# Minibinder variants against Cas4

Target, the bacterial CRISPR-associated protein Cas4: MEQFNLPVSMLRQHCFCPRIPFFQLMRGIQPVGPMWLQQGLNHHVREEMLAKRRKLSRFGISPQSFRFFEDIKLYNDSLGLHGICDGAIFTENEVIPLEFKLSEVSPPMGARLQLAAYAMLLEYQEKIKISRGFVLYGQKGHTLKVIVDIKLRAEVLTVANLIREACKKAIVPHTAATESQCAQC

Starting binder, 66 residues: GPETREEFFERLRERAEERYGDNPWVVSSVRYLIDYEYLDDEDDDPDPEELEEIMEEFFEVVDRAR

The site centers on a helical stretch of the target from I150 to K169, flanked by its N-terminus, residues D77 to G80, and M120 and Y124. The binder faces it with helices 2 and 3. Every structure and binding outcome here is computed, not measured.

Each variant is built on the working design, the best so far. Residues belong to the binder unless marked as the target's.

## V26I/F58V

V26 in helix 2 grazes target N161, and F58 in helix 3 rests on target L157 and T158. With V26I/F58V in the sequence, predicted affinity is lower, so the starting design stays. I26 still grazes target N161, but V58 only brushes target I150 and the binder shifts. Valine may be too small to replace the ring.

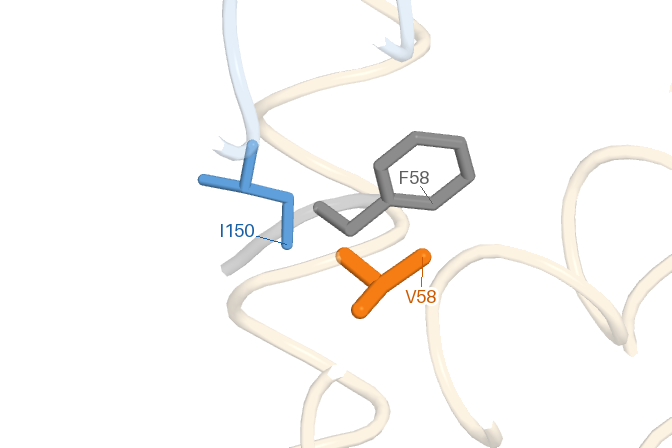
F58V near target I150, old binder overlaid on the new pose, with the old side chain gray, the new orange and target residues blue. Dashes in these pictures mark polar contacts in a single prediction; a bond that most other predictions lack is treated as absent in the text.

## Y32K/R66M

Y32 in helix 2 lies against target L79, M120, Y124, R153 and L157, hydrogen-bonding to that arginine. The backbone of terminal R66 bonds to target K169. Predicted binding is far weaker than the working design's, and no reliable placement emerges. Lysine probably suits this largely hydrophobic patch poorly, especially beside an arginine.

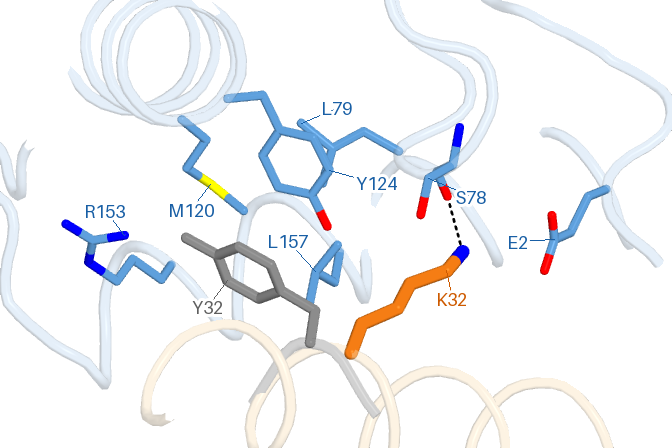
Y32K with target L79, M120, Y124, R153 and L157.

## E42Y/F58E

Loop residue E42 has no lasting target contact, while F58 covers target L157 and T158. If these changes go ahead, the working design is predicted to remain much the better binder. The variant finds no dependable pose, plausibly because glutamate puts charge against a leucine.

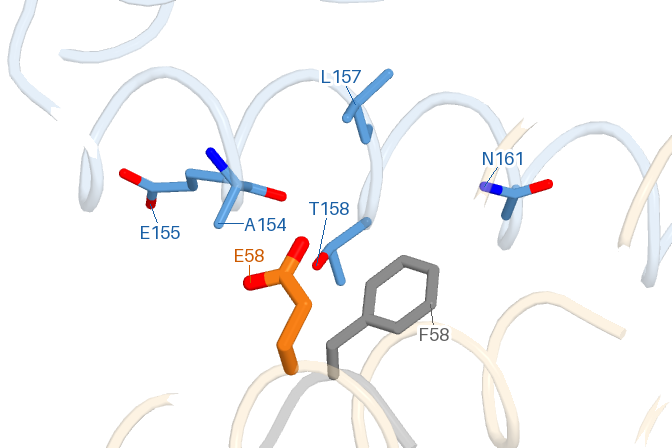
F58E overlaid on the earlier pose, with target L157 and T158.

## V26I/L51Q

V26 brushes target N161, and L51 in helix 3 brushes target I150. Set against the working design, this variant is a weaker binder in the prediction. I26 changes little locally, Q51 leaves the target, and W25 and L33 lose some packing. Either change might disturb how the helices sit together.

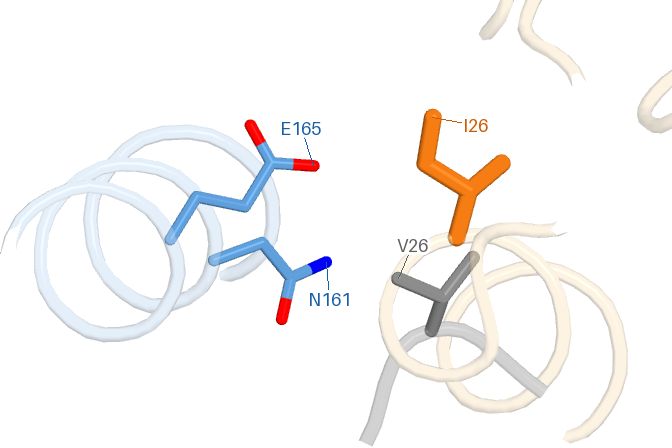
V26I with target N161 and E165.

## S29M/L33K

In helix 2, S29 touches target L157 and hydrogen-bonds to target N161, while L33 nestles against target R153, A154 and L157. Swapping in S29M/L33K is expected to leave a much weaker binder, with no trustworthy pose. Methionine may crowd a tight spot, or lysine may bury charge near target R153.

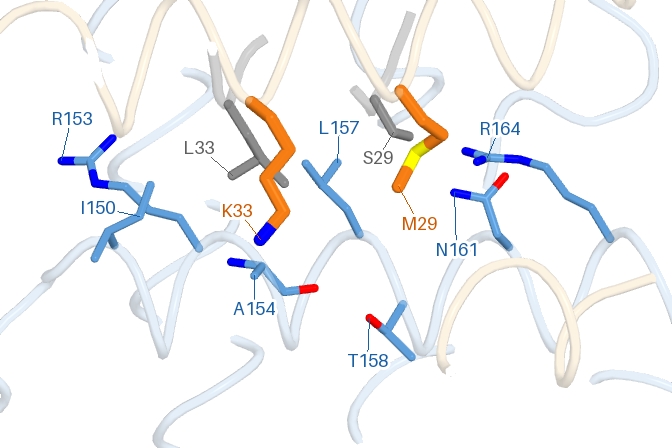
S29M/L33K overlaid on the earlier pose, with target R153, A154, L157 and N161.

## N23R/D45Q

N23, in the loop before helix 2, hydrogen-bonds to target E165, and loop residue D45 makes no stable contact. The variant shows improved predicted binding and becomes the working design. R23 forms a salt bridge with target E165 and lies along target K168, despite their like charges. Y32 gains a hydrogen bond to target E123, while D40 loses its salt bridge to target K129. Since Q45 stays clear, the arginine's charge pairing is the likelier cause.

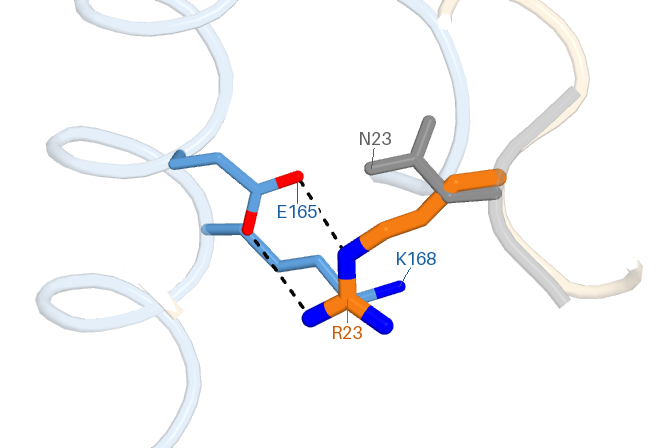
N23R with target E165 and K168.

## W25F/D40L

W25 in helix 2 now leans on target N161, R164 and K168, and loop residue D40 is free of the target. Once W25F/D40L is in, predicted affinity is higher, and both changes carry forward. F25 settles among target Q3, F4, L79, G80 and R164, its backbone bonding to target Q3. S28 regains a hydrogen bond to the backbone of target S78, and L40 skims target K129. The smaller ring may fit this pocket better.

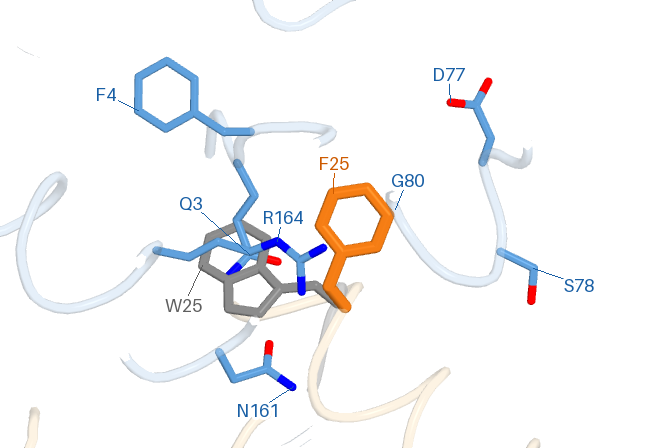
W25F with target Q3, F4, G80 and R164.

## L51F/R64D

In helix 3, L51 lightly touches target I150 and R64 has no steady partner. Computed binding is on par with that of the working design, which stays. F51 meets target I150 more fully and D64 remains uninvolved, suggesting that extra packing at this edge adds little.

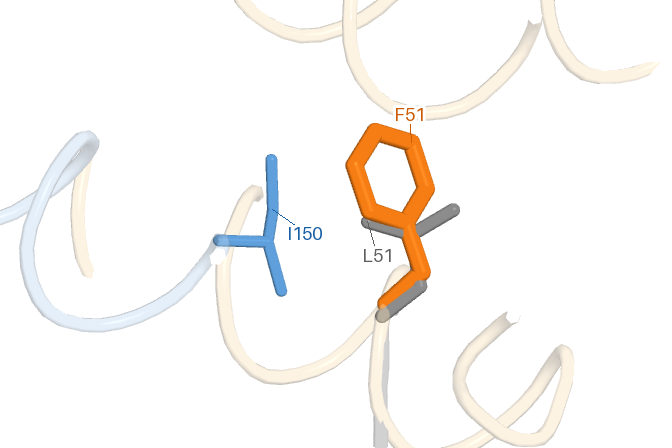
L51F with target I150.

## R23G/S28G

R23 pairs with target E165, and S28 in helix 2 bonds to the backbone of target S78. With these changes, the working design is predicted to be the better binder by far. Both interactions vanish, G28 only grazes target Q3, and the binder shifts, taking F25 toward target L157, T158 and N161. The glycines probably remove polar anchors and may loosen the helix.

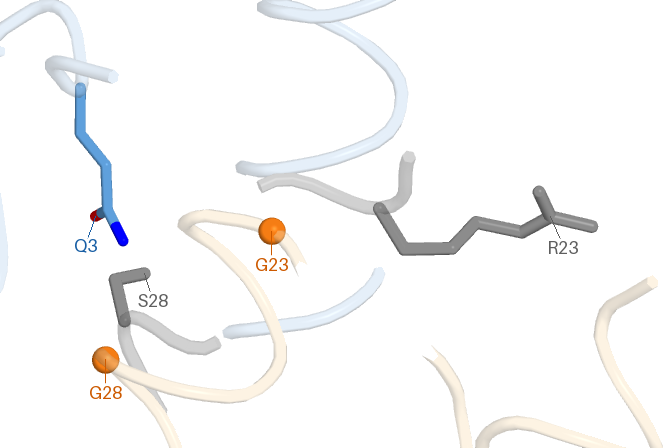
R23G/S28G near target Q3, old binder overlaid on the new pose.

## R23V/F58H

R23 holds its salt bridge to target E165, and F58 lies over target L157 and T158. Against the working design, this variant is a far weaker predicted binder. V23 hardly reaches target E165 or K168. H58 keeps the packing and adds hydrogen bonds to target T158 and N161. These apparently cannot offset the lost charge pair, the more polar ring, or both.

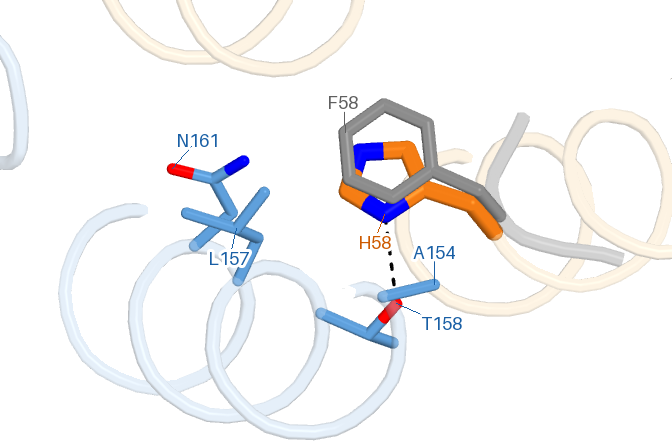
F58H with target L157, T158 and N161.

## F25Y/V26W

F25 fills the pocket by target Q3, F4 and L79, and V26 sits against target N161. Swapping in F25Y/V26W is expected to weaken binding greatly. Y25 loses target Q3 but keeps the rest of the pocket, W26 hydrogen-bonds to target E165, and R23 leaves target K168. The contacts do not clearly explain so large a drop, though tryptophan may crowd its neighbors.

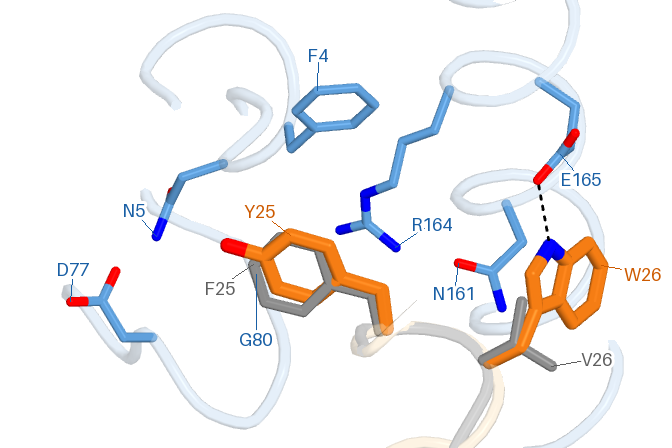
F25Y/V26W with target F4, N161, R164 and E165.

## L33D/Y36E

L33 contacts target R153, A154 and L157, and Y36, a helical turn later, contacts target I150 and R153. The variant shows sharply reduced predicted binding and has no reliable pose. Acids might seem to suit target R153, but the surrounding surface probably needs hydrophobic cover.

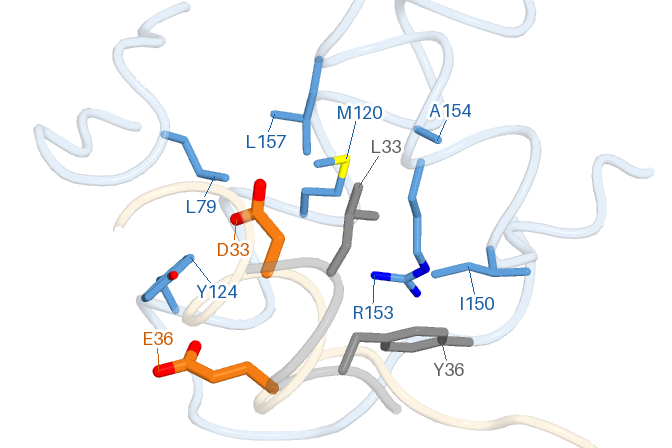
L33D/Y36E overlaid on the earlier pose, with target I150, R153, A154 and L157.

## F25S/Y36D

F25 occupies the pocket at target F4 and L79, while Y36 covers target I150 and R153. With F25S/Y36D in place, predicted affinity is much lower. S25 hydrogen-bonds to target N161 and touches only target Q3 and R164 in the pocket, D36 disengages, and the pose moves. Losing nonpolar bulk at both ends of helix 2 likely unseats it.

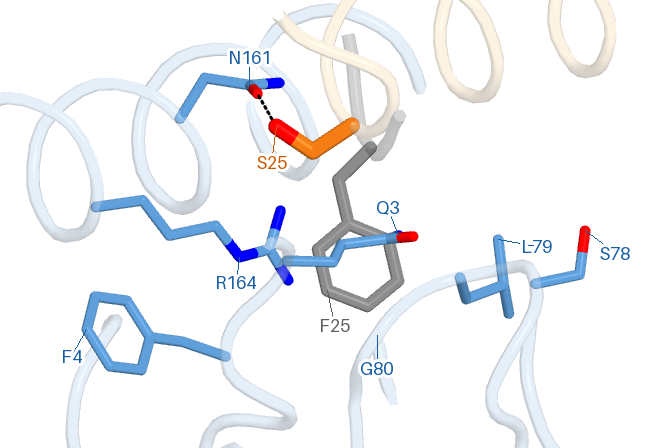
F25S with target Q3, F4, L79, N161 and R164.

## S28N/L39S

S28 bonds to the backbone of target S78, and L39, late in helix 2, has no regular contact. Predicted binding is stronger than the working design's, so this variant replaces it. N28 keeps the bond and also presses against target S78, as F25 now does, while S39 skims target K129. The longer polar side chain may fit this loop more snugly, although L39S could contribute.

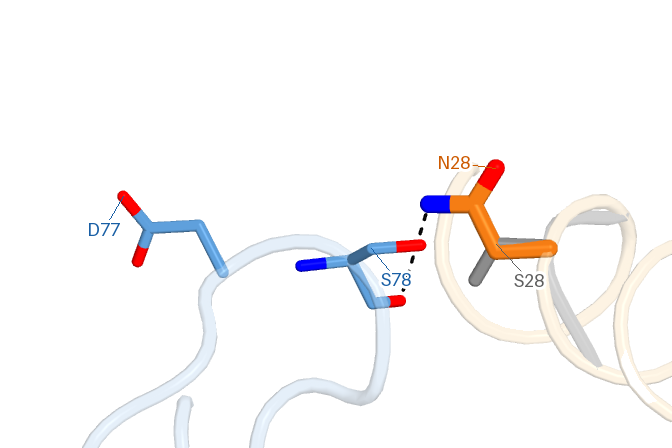
S28N with target D77 and S78.

## F25Y/N28F

F25 sits in its pocket, and N28 bonds to the backbone of target S78. If both change, the working design is predicted to be matched, and it stays. Y25 keeps the pocket packing, trading the bond to target Q3 for one to the backbone of target D77. F28 lies against target S78 and L79, perhaps replacing the hydrogen bond with packing. Tyrosine is thus tolerable at 25, which points to V26W in the earlier pairing.

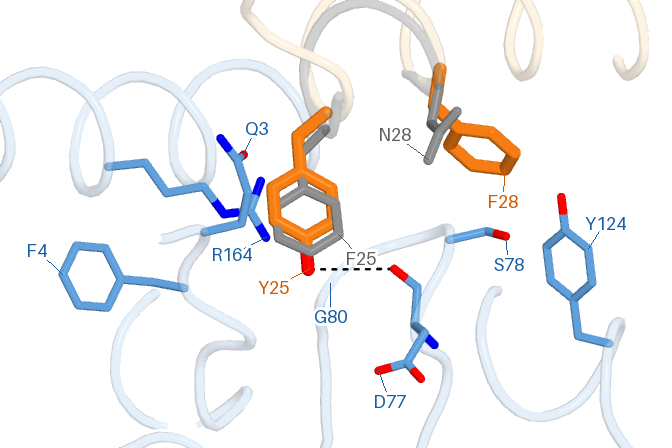
F25Y/N28F with target Q3, F4, D77 and S78.

## E17Q/V61S

E17 in helix 1 is off the interface, and V61 in helix 3 touches target T158 and L162. Set against the working design, the variant is an equivalent predicted binder and is not kept. Q17 stays away and S61 only brushes those target residues, so this packing seems secondary.

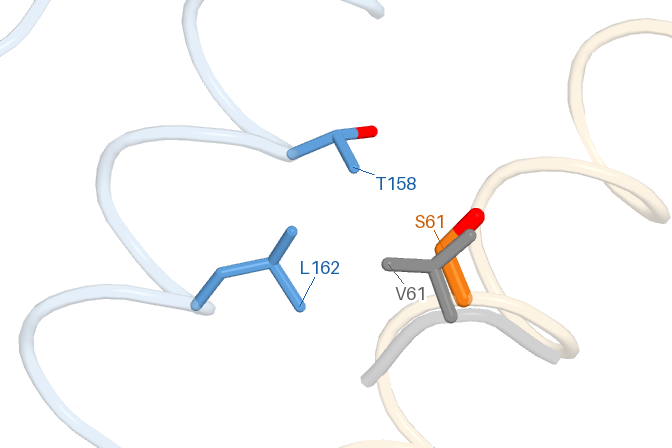
V61S with target T158 and L162.

## F25M/P46Q

F25 spans the pocket from target Q3 to R164, and loop residue P46 touches target I150. Swapping in F25M/P46Q leaves an equally good predicted binder, so the working design stands. Q46 retains target I150, while M25 keeps only target L79 and R164. A sizable hydrophobic side chain apparently suffices without a ring.

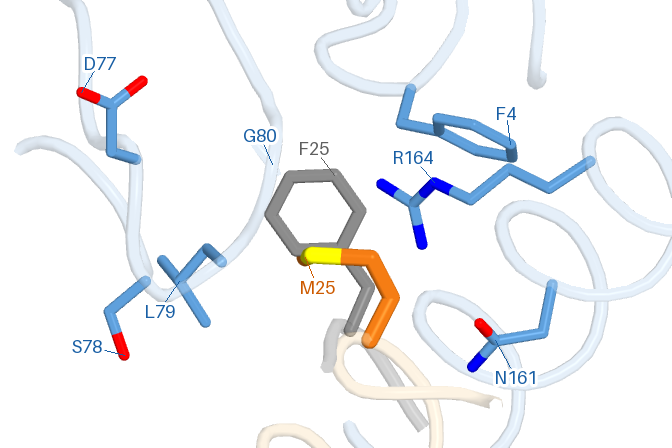
F25M with target F4, L79 and R164.

## S29A/L51F

S29 touches target L157 and bonds to target N161, while L51 skims target I150. The variant shows essentially unchanged predicted binding and is not adopted. A29 keeps target L157 without the hydrogen bond, and F51 and L33 close on target I150. Small size may matter more at 29 than the hydroxyl does.

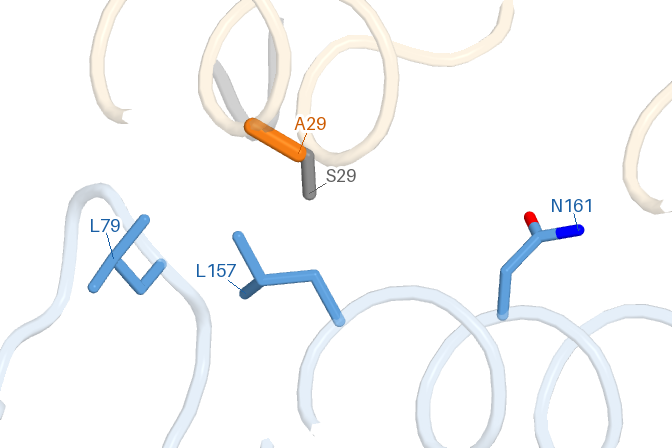
S29A with target L79, L157 and N161.

## The resulting design

The best design overall carries N23R/W25F/S28N/L39S/D40L/D45Q: GPETREEFFERLRERAEERYGDRPFVVNSVRYLIDYEYSLDEDDQPDPEELEEIMEEFFEVVDRAR

Its interface is confidently modelled, and it is predicted to bind far better than the start.

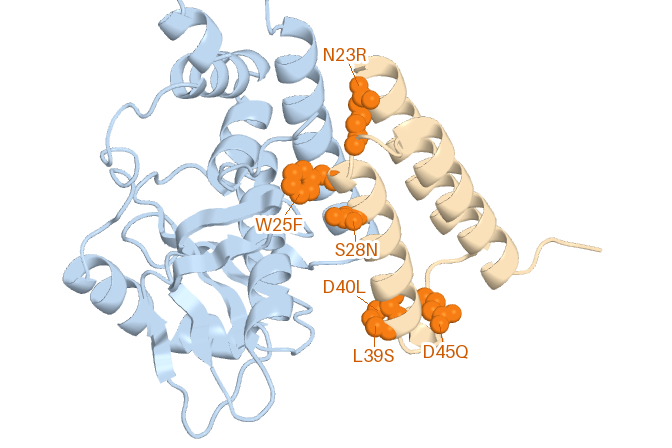
The final complex, with the target pale blue, the binder pale orange and changed side chains as orange spheres.

## What the target wants

The predictions favor a hydrophobic face along helix 2, though paired changes leave individual contributions inferred. Position 25 suits phenylalanine, tyrosine or methionine against target L79 and R164. Y32, L33 and Y36 cover the surface around target R153, supported by F58 on target L157 and T158.

Around this core, the predictions favor arginine at 23 to pair with target E165, asparagine or phenylalanine at 28 against target S78, and a small residue at 29. Positions 46, 51 and 61 allow some variation.

They disfavor charge at 32, 33, 36 or 58, small or polar replacements for F58, serine at 25, enlarging V26, and glycine or valine at 23. Added hydrogen bonds are not expected to rescue a design that gives up hydrophobic cover or the salt bridge.